Biochemist: The target is a predicted cupin superfamily enzyme from Serpentinimonas maccroryi, possibly a single domain of it: MSEHDLFRFGPLPSGEPELSRPRRDRRIAGLPLRQTWDLLDAPLQGARTFSTGLWRCEVGEWAIAFGPTEREVFTVLEGRCRIRRDDGSHVEAGPGQTIHIPPGFTGSFQVLEAVLKVYVIVE

The starting binder is a nanobody, numbered sequentially along its chain: EVQLVESGGGLVQAGGSLRLSCAASGFTFSDHNMTWYRQAPGKEREWVAAIKPDGSANYADSVKGRFTISRDNSKNTVYLQMNSLKPEDTAVYYCNVMLVDPGVRLTLYWGQGTQVTVSS

Here is the predicted structure of the unmutated complex.
Amino acid sequence: MSEHDLFRFGPLPSGEPELSRPRRDRRIAGLPLRQTWDLLDAPLQGARTFSTGLWRCEVGEWAIAFGPTEREVFTVLEGRCRIRRDDGSHVEAGPGQTIHIPPGFTGSFQVLEAVLKVYVIVE
Amino acid sequence: EVQLVESGGGLVQAGGSLRLSCAASGFTFSDHNMTWYRQAPGKEREWVAAIKPDGSANYADSVKGRFTISRDNSKNTVYLQMNSLKPEDTAVYYCNVMLVDPGVRLTLYWGQGTQVTVSS
Repeated sequence: MSEHDLFRFGPLPSGEPELSRPRRDRRIAGLPLRQTWDLLDAPLQGARTFSTGLWRCEVGEWAIAFGPTEREVFTVLEGRCRIRRDDGSHVEAGPGQTIHIPPGFTGSFQVLEAVLKVYVIVE
Repeated sequence: EVQLVESGGGLVQAGGSLRLSCAASGFTFSDHNMTWYRQAPGKEREWVAAIKPDGSANYADSVKGRFTISRDNSKNTVYLQMNSLKPEDTAVYYCNVMLVDPGVRLTLYWGQGTQVTVSS
């Protein structure tokens, strides 16, 4: 996709995803396969980026740390997840619910039921 | 080198108590949250309790009112007091810390774990 195009995507992904798993030193539970359909990466000022796409993930959990200018908003389309803070408290989302992850966040991403989400990330 | 060493596990009858300890070294213990996880046979590792530097704590619903996490910053040690133990508490218990350095490198560190077995 060109960053200058008007386009629609979802709710189901199409085409070949990029595959990944959480790094060994960040894994908490499971070996979840992550599938990413990154549909737009647009440059922003100051070497920052805007990214949006679709993402699937198997049941599992891994640690996350967001950079000082990194932010994500995502809406769950299928499944269930929790974003857990360092102190153990969490926010949970199922289908139709949206989570905001702020800059500087440290904690974990837990997939309770295999997730499909639409995401927007600025970093 | 970061090291976490759990101790205090064992075999106990239902209704009994155990106290786990985790001795930490290789990082500034007093600056970091400390966490206990557990893993029962055939299950994924699950979060149990966490404690902040200031001593405030949070617990999984399954252990609230029965388990107490505490820390002694002068000894670089975190504790888990487990009371009213149930067979479903049977697991390997792991001590954990998350370290994030200025380069946005995040690393989880784990102890080798200590076995807790609760007989019915």

Structural biologist: Every structure and binding effect here is computed, and none is measured.

Biochemist: Does L106Q, in the binder's CDR3, damage the interface?

Structural biologist: Yes, predicted binding suffers badly. L106 lies against the target's R26, A63, I64 and A65, and its backbone hydrogen bonds to R26. With glutamine, no reliable complex emerges. Those alanines and the arginine's hydrocarbon stem probably make a poor home for a polar amide, so leucine stays.

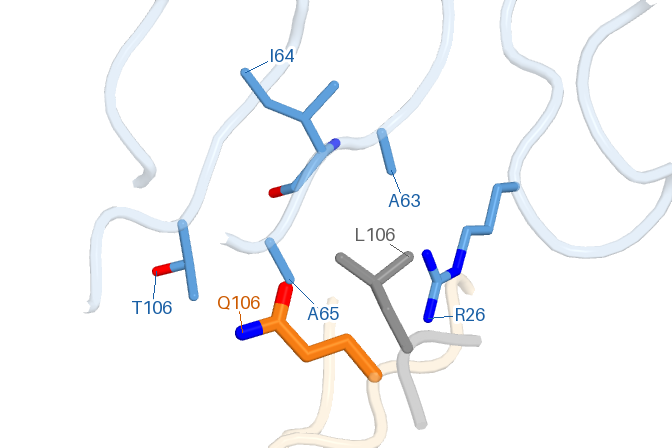
L106Q near target R26, A63, I64 and A65, with the old side chain gray, the new one orange and target residues blue. In every panel, a dashed line is a polar contact in that particular model; the text follows the consensus of the predictions, so the two can differ.

Biochemist: Is the R105E variant, next door, predicted to be the better binder?

Structural biologist: Yes, it is predicted better. The binder's R105 sits near the target's R23, positive beside positive, whereas glutamate forms a salt bridge with target R26. Trading repulsion for attraction at this arginine-rich loop plausibly explains the gain. This candidate becomes the best design so far.

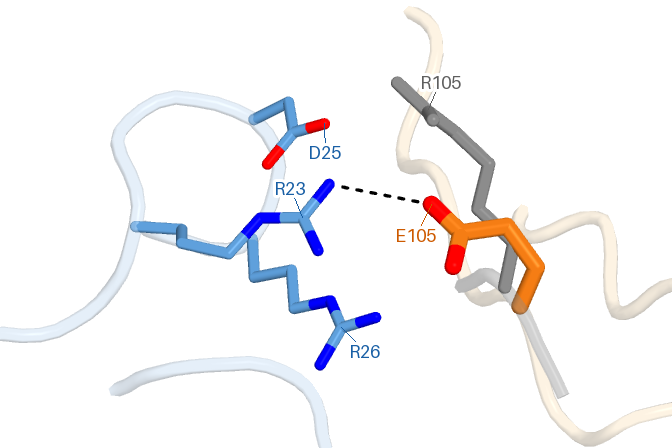
R105E with target R23, D25 and R26.

Biochemist: Does N58A, in CDR2, do anything to binding?

Structural biologist: Yes, it weakens predicted binding. The binder's N58 hydrogen bonds to the backbone of target D87, while alanine has no polar group and hardly reaches that residue. The lost bond is the likely cost, and asparagine is kept.

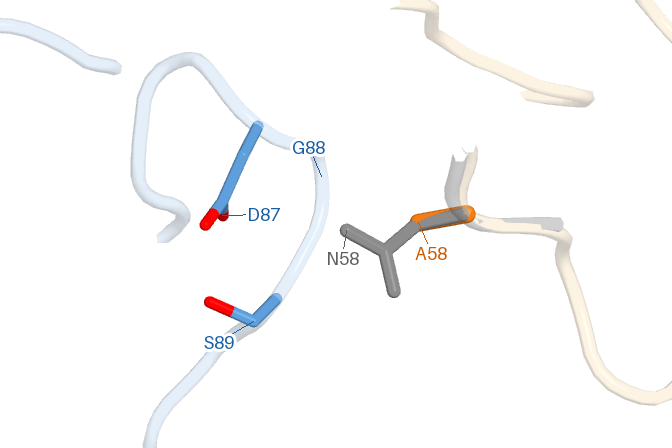
N58A beside target D87, G88 and S89.

Biochemist: How would binding shift if the binder took on T35R in CDR1?

Structural biologist: It would probably not shift. Threonine only grazes target D86. Arginine rests against it, and the binder's M98 picks up target T106, but no salt bridge appears. An opposite charge nearby evidently guarantees nothing, and the mutation is set aside.

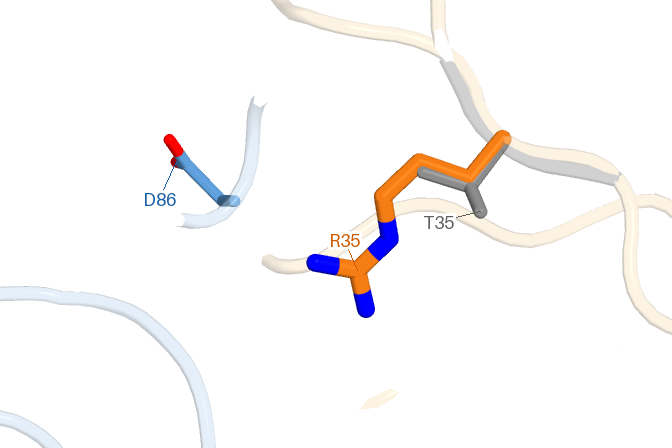
T35R with target D86.

Biochemist: Is the interaction likely to be reinforced by L106N?

Structural biologist: No, it is likely to be severely undermined. Asparagine keeps the backbone bond to target R26 and adds hydrogen bonds to R26 and the backbone of I64. But of leucine's packing, only that against A65 survives, and the binder's M98 trades target G107 for T106. Polar bonds apparently cannot repay the lost nonpolar contact, so leucine remains.

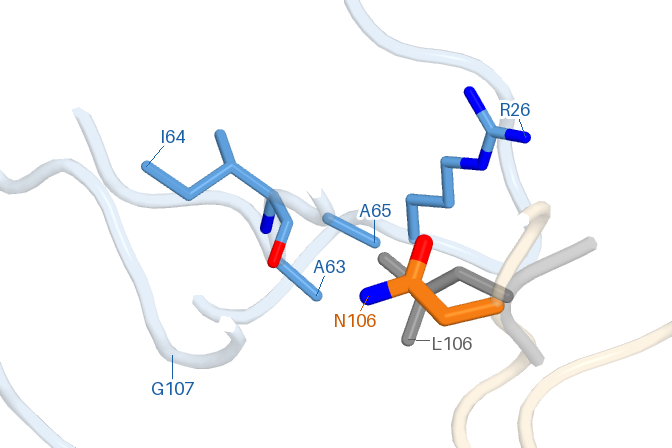
L106N among target R26, A63, I64 and A65.

Biochemist: Would N33R, in CDR1, harm the interface?

Structural biologist: Yes, binding likely suffers heavily. The binder's N33 hydrogen bonds to both the backbone and side chain of target D86. With arginine, the complex cannot be modelled with confidence. The charge looks suitable, but the side chain may simply be too long for the space. It is dropped.

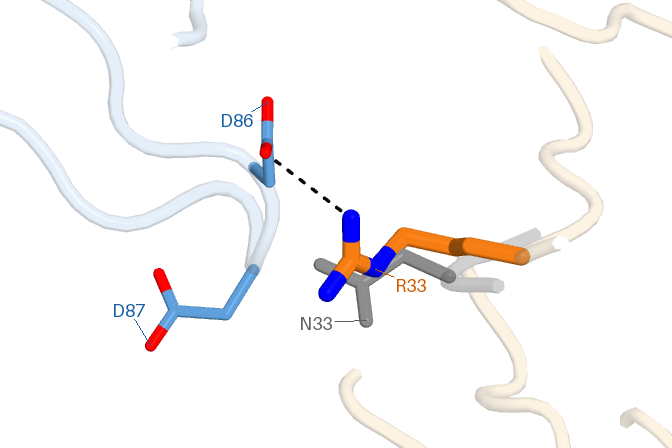
N33R next to target D86 and D87.

Biochemist: Is a candidate with both S56G in CDR2 and V104G in CDR3 predicted to bind better?

Structural biologist: Yes, it is predicted better, and becomes the best design so far. The contacts say little about why. The binder's S56 has no lasting target contact, V104 only brushes target R26, and neither glycine holds on to anything, though the binder's N33 now leans on target D87. Glycine may let the loops settle more comfortably, but neither mutation can be credited separately.

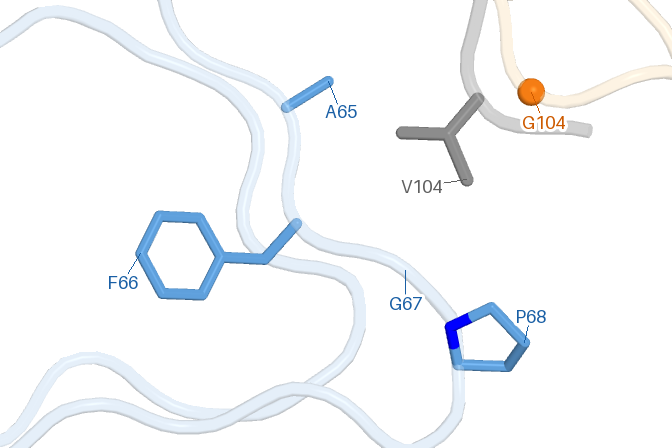
V104G with target A65, F66, G67 and P68.

Biochemist: Do H32N in CDR1 and L106V together affect binding at all?

Structural biologist: Not really, the pair is predicted to be neutral. Binder position 32 stays off the target either way. Valine preserves leucine's backbone bond to target R26 and its packing on R26, A63, I64 and A65, which suggests a smaller hydrophobic residue can serve. The binder's T107 gains contact with target D25, while its N33 loses D87. Neither mutation is kept.

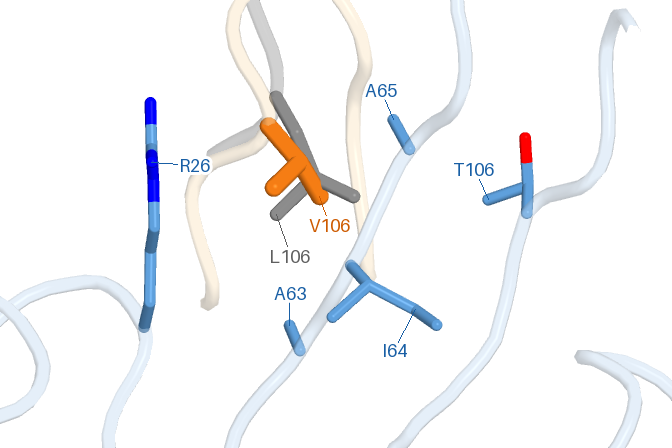
L106V against target R26, A63, I64 and A65.

Biochemist: What would happen to binding with M98D in CDR3?

Structural biologist: It would likely weaken a great deal. The binder's methionine spreads across target A63, T106 and G107, and with aspartate there is no trustworthy binding arrangement. A short, charged side chain would presumably lose that packing and give up water with no positive partner in return. Methionine stays.

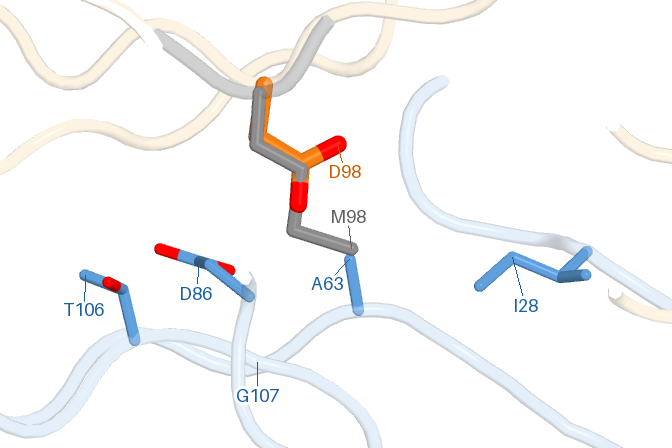
M98D with target I28, A63, D86, T106 and G107.

Biochemist: Is N58D likely to reinforce the interaction?

Structural biologist: No, it likely undermines it sharply. The binder's N58 bonds to the backbone of target D87 and sits against G88. Aspartate has nearly the same shape, but cannot donate that hydrogen bond and puts a negative charge beside D87. The binder's M98 also loses target A63. Repulsion may be why this fares worse than alanine, and it is discarded.

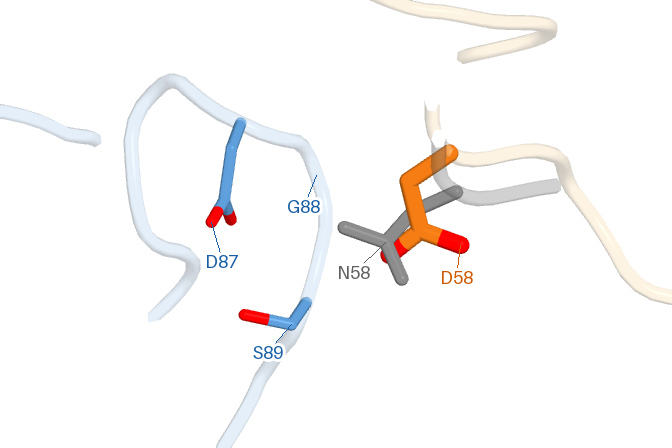
N58D near target D87, G88 and S89.

Biochemist: Do L106P and L108H, both in CDR3, damage the interface?

Structural biologist: Yes, predicted binding suffers greatly. The binder's L106 covers target R26 and A63 through A65, and its L108 contacts R26, I28 and A63. With both replaced, no dependable complex is found. Proline could distort the backbone, and histidine brings polarity to a greasy surface, but this candidate cannot apportion the blame. Both leucines remain.

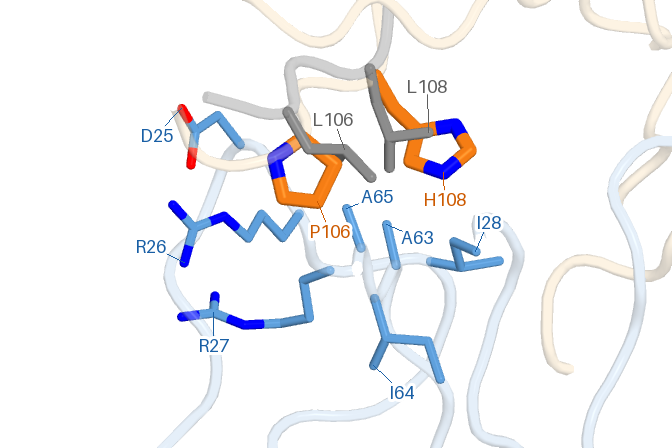
L106P and L108H with target D25, R26, I28, A63, I64 and A65.

Biochemist: Is the L106W variant predicted to be the better binder?

Structural biologist: Yes, the prediction improves. Tryptophan retains the backbone bond to target R26 and the packing on R26, A63, I64 and A65, and adds a hydrogen bond to the backbone of A63. The binder's M98 exchanges target G107 for A65, and its T107 meets target D25. Unlike asparagine, the indole ring offers a hydrogen bond while keeping a broad nonpolar face, which probably explains the benefit. This is now the best design so far.

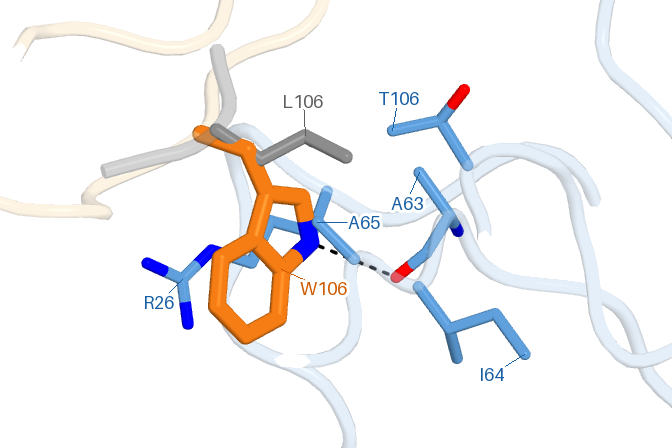
L106W against target R26, A63, I64 and A65.

Biochemist: Does L108V make any difference to binding?

Structural biologist: Yes, it greatly weakens predicted binding. Valine keeps the backbone pairing with target D25 and the contact with R26, but loses I28 and A63. Farther off, the binder's N33 loses a bond to target D86, and its N58 leaves G88. Leucine's extra reach seems essential here, so it is retained.

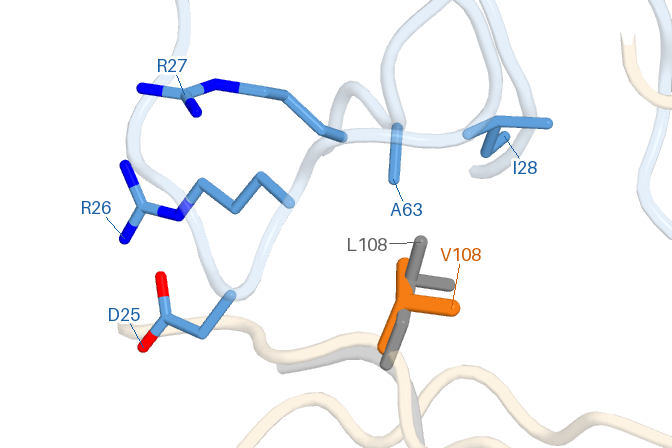
L108V with target D25, R26, I28 and A63.

Biochemist: How would binding shift with N33T?

Structural biologist: It would probably stay level. Threonine gives up asparagine's hydrogen bonds to target D86 and scarcely contacts it, and the binder's N58 slips off target G88. Those bonds thus look dispensable, which fits the idea that arginine's trouble here is bulk. The mutation is not adopted.

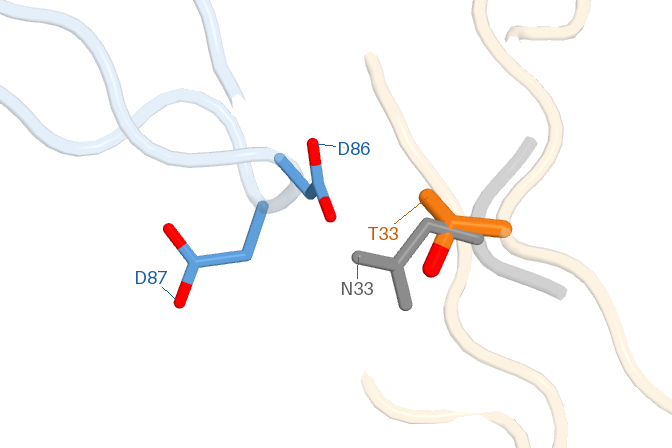
N33T beside target D86 and D87.

Biochemist: Is the interaction likely to be reinforced by T35I together with K52T in CDR2?

Structural biologist: No, it is likely left as is. Isoleucine sits against target D86 more fully than T35 does, and the new threonine contacts target D87 as lysine does. The binder's M98 loses target A63. K52 forms a salt bridge with D87 in the starting design but merely packs there by now, so its charge may matter little, although the mutations could offset each other. Neither is carried forward.

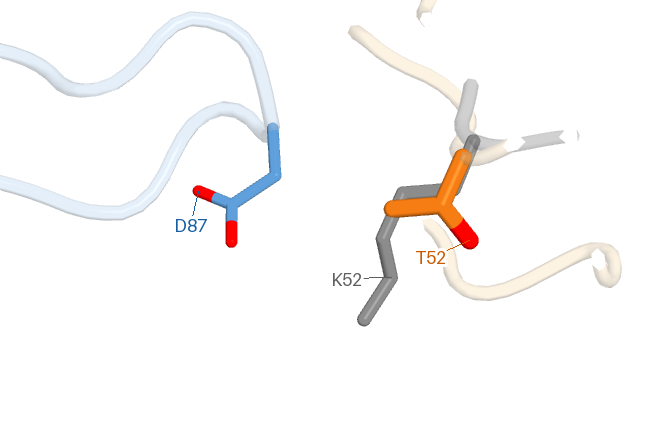
K52T with target D87.

Biochemist: Does L108H on its own damage the interface?

Structural biologist: Yes, binding likely suffers severely. The binder's L108 pairs backbones with target D25 and nestles against R26, I28 and A63, whereas histidine yields no credible complex. A flat, polar ring probably fits that surface poorly. This mutation could therefore account for the earlier result with L106P, leaving proline's own effect unknown. Leucine stays.

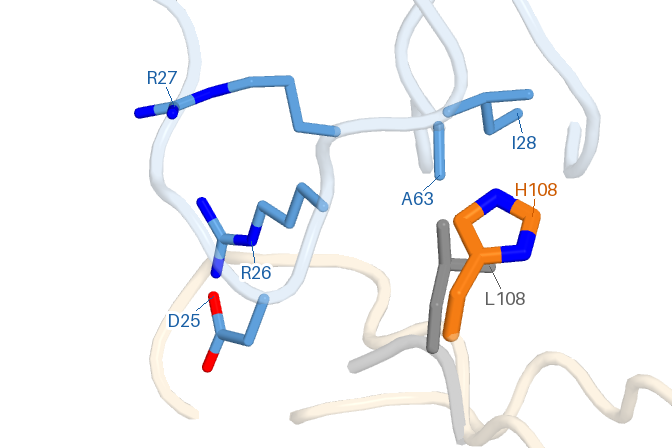
L108H laid onto the earlier design's pose, with target D25, R26, I28 and A63.

Biochemist: Is the N58W variant predicted to bind better?

Structural biologist: No, it is predicted to be much worse. Tryptophan packs and hydrogen bonds with target D87, but asparagine's bond to that residue's backbone and its contact with G88 are gone. The binder's N33 also loses its bonds to target D86. Since N33T tolerates that loss, it may be just a symptom of the bulky ring displacing this part of the interface. Asparagine is kept.

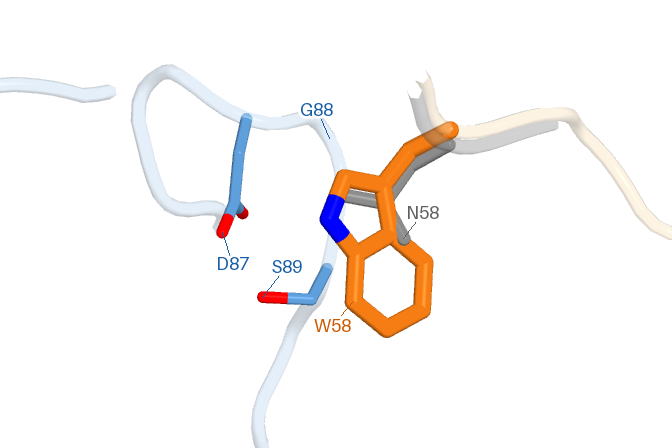
N58W near target D87, G88 and S89.

Biochemist: Does W106D do anything to binding?

Structural biologist: Yes, it weakens predicted binding drastically. Aspartate forms a salt bridge with target R26, its backbone bonds to R23 and R26, and the binder's N58 gains packing on target D87. Yet tryptophan's contacts with target A63 and I64 vanish, the binder's M98 comes off A63 and A65, and its N33 loses a bond to D86. Even a salt bridge seems no substitute for covering this nonpolar patch, so tryptophan stays.

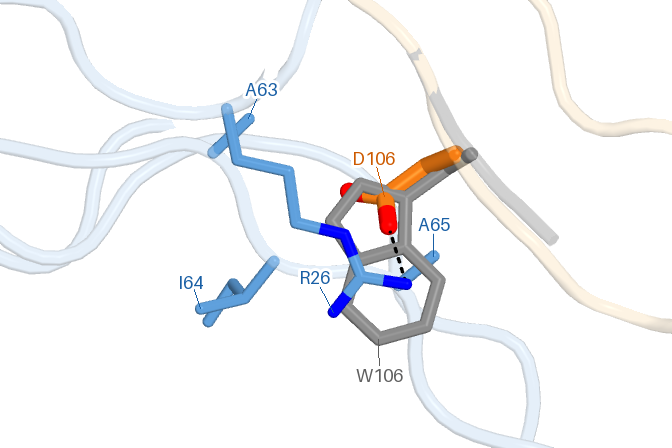
W106D among target R26, A63, I64 and A65.

Biochemist: Which design comes out best overall?

Structural biologist: The one carrying S56G, V104G, R105E and L106W. It is predicted to bind far better than the start, with a confidently modelled interface in which its E105 forms salt bridges with both target R23 and R26.

Its sequence is: EVQLVESGGGLVQAGGSLRLSCAASGFTFSDHNMTWYRQAPGKEREWVAAIKPDGGANYADSVKGRFTISRDNSKNTVYLQMNSLKPEDTAVYYCNVMLVDPGGEWTLYWGQGTQVTVSS

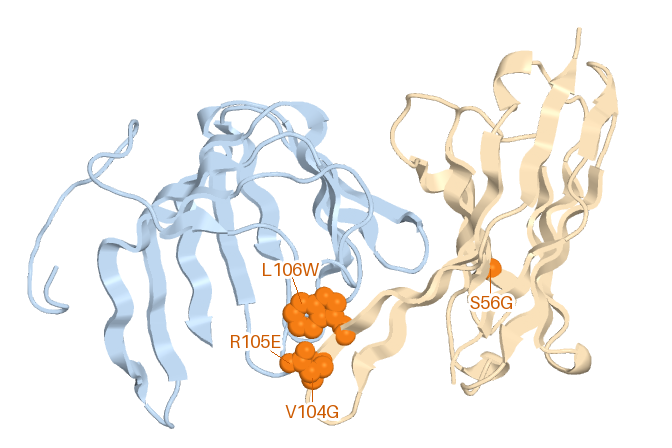
The whole final complex, with the target pale blue, the binder pale orange and side chains that differ from the start as orange spheres.

Biochemist: So what does this target want from a binder?

Structural biologist: The predictions chiefly favor hydrophobic CDR3 side chains over the target's R26, I28 and A63 through A65. Binder position 106 does best with tryptophan, seems to accept leucine or valine, and fares badly with glutamine, asparagine or aspartate. Position 108 wants leucine over valine or histidine, and 98 wants methionine over aspartate. Negative charge belongs at 105, facing the target's arginines, and glycines at 56 and 104 help as a pair.

At the target's acidic D86 and D87 loop, the predictions favor a compact, neutral hydrogen bond donor at binder position 58, where asparagine beats alanine, aspartate and tryptophan. Position 33 takes asparagine or threonine but not arginine, while 35 and 52 appear more forgiving. The binder's framework Y37 and W110 rest on target I28, E44 on A29 and G30, and W47 on R84 and G88, though none of these is varied. Above all, the predictions argue against placing like charges together, crowding the acidic loop, or giving up nonpolar packing for extra polar bonds.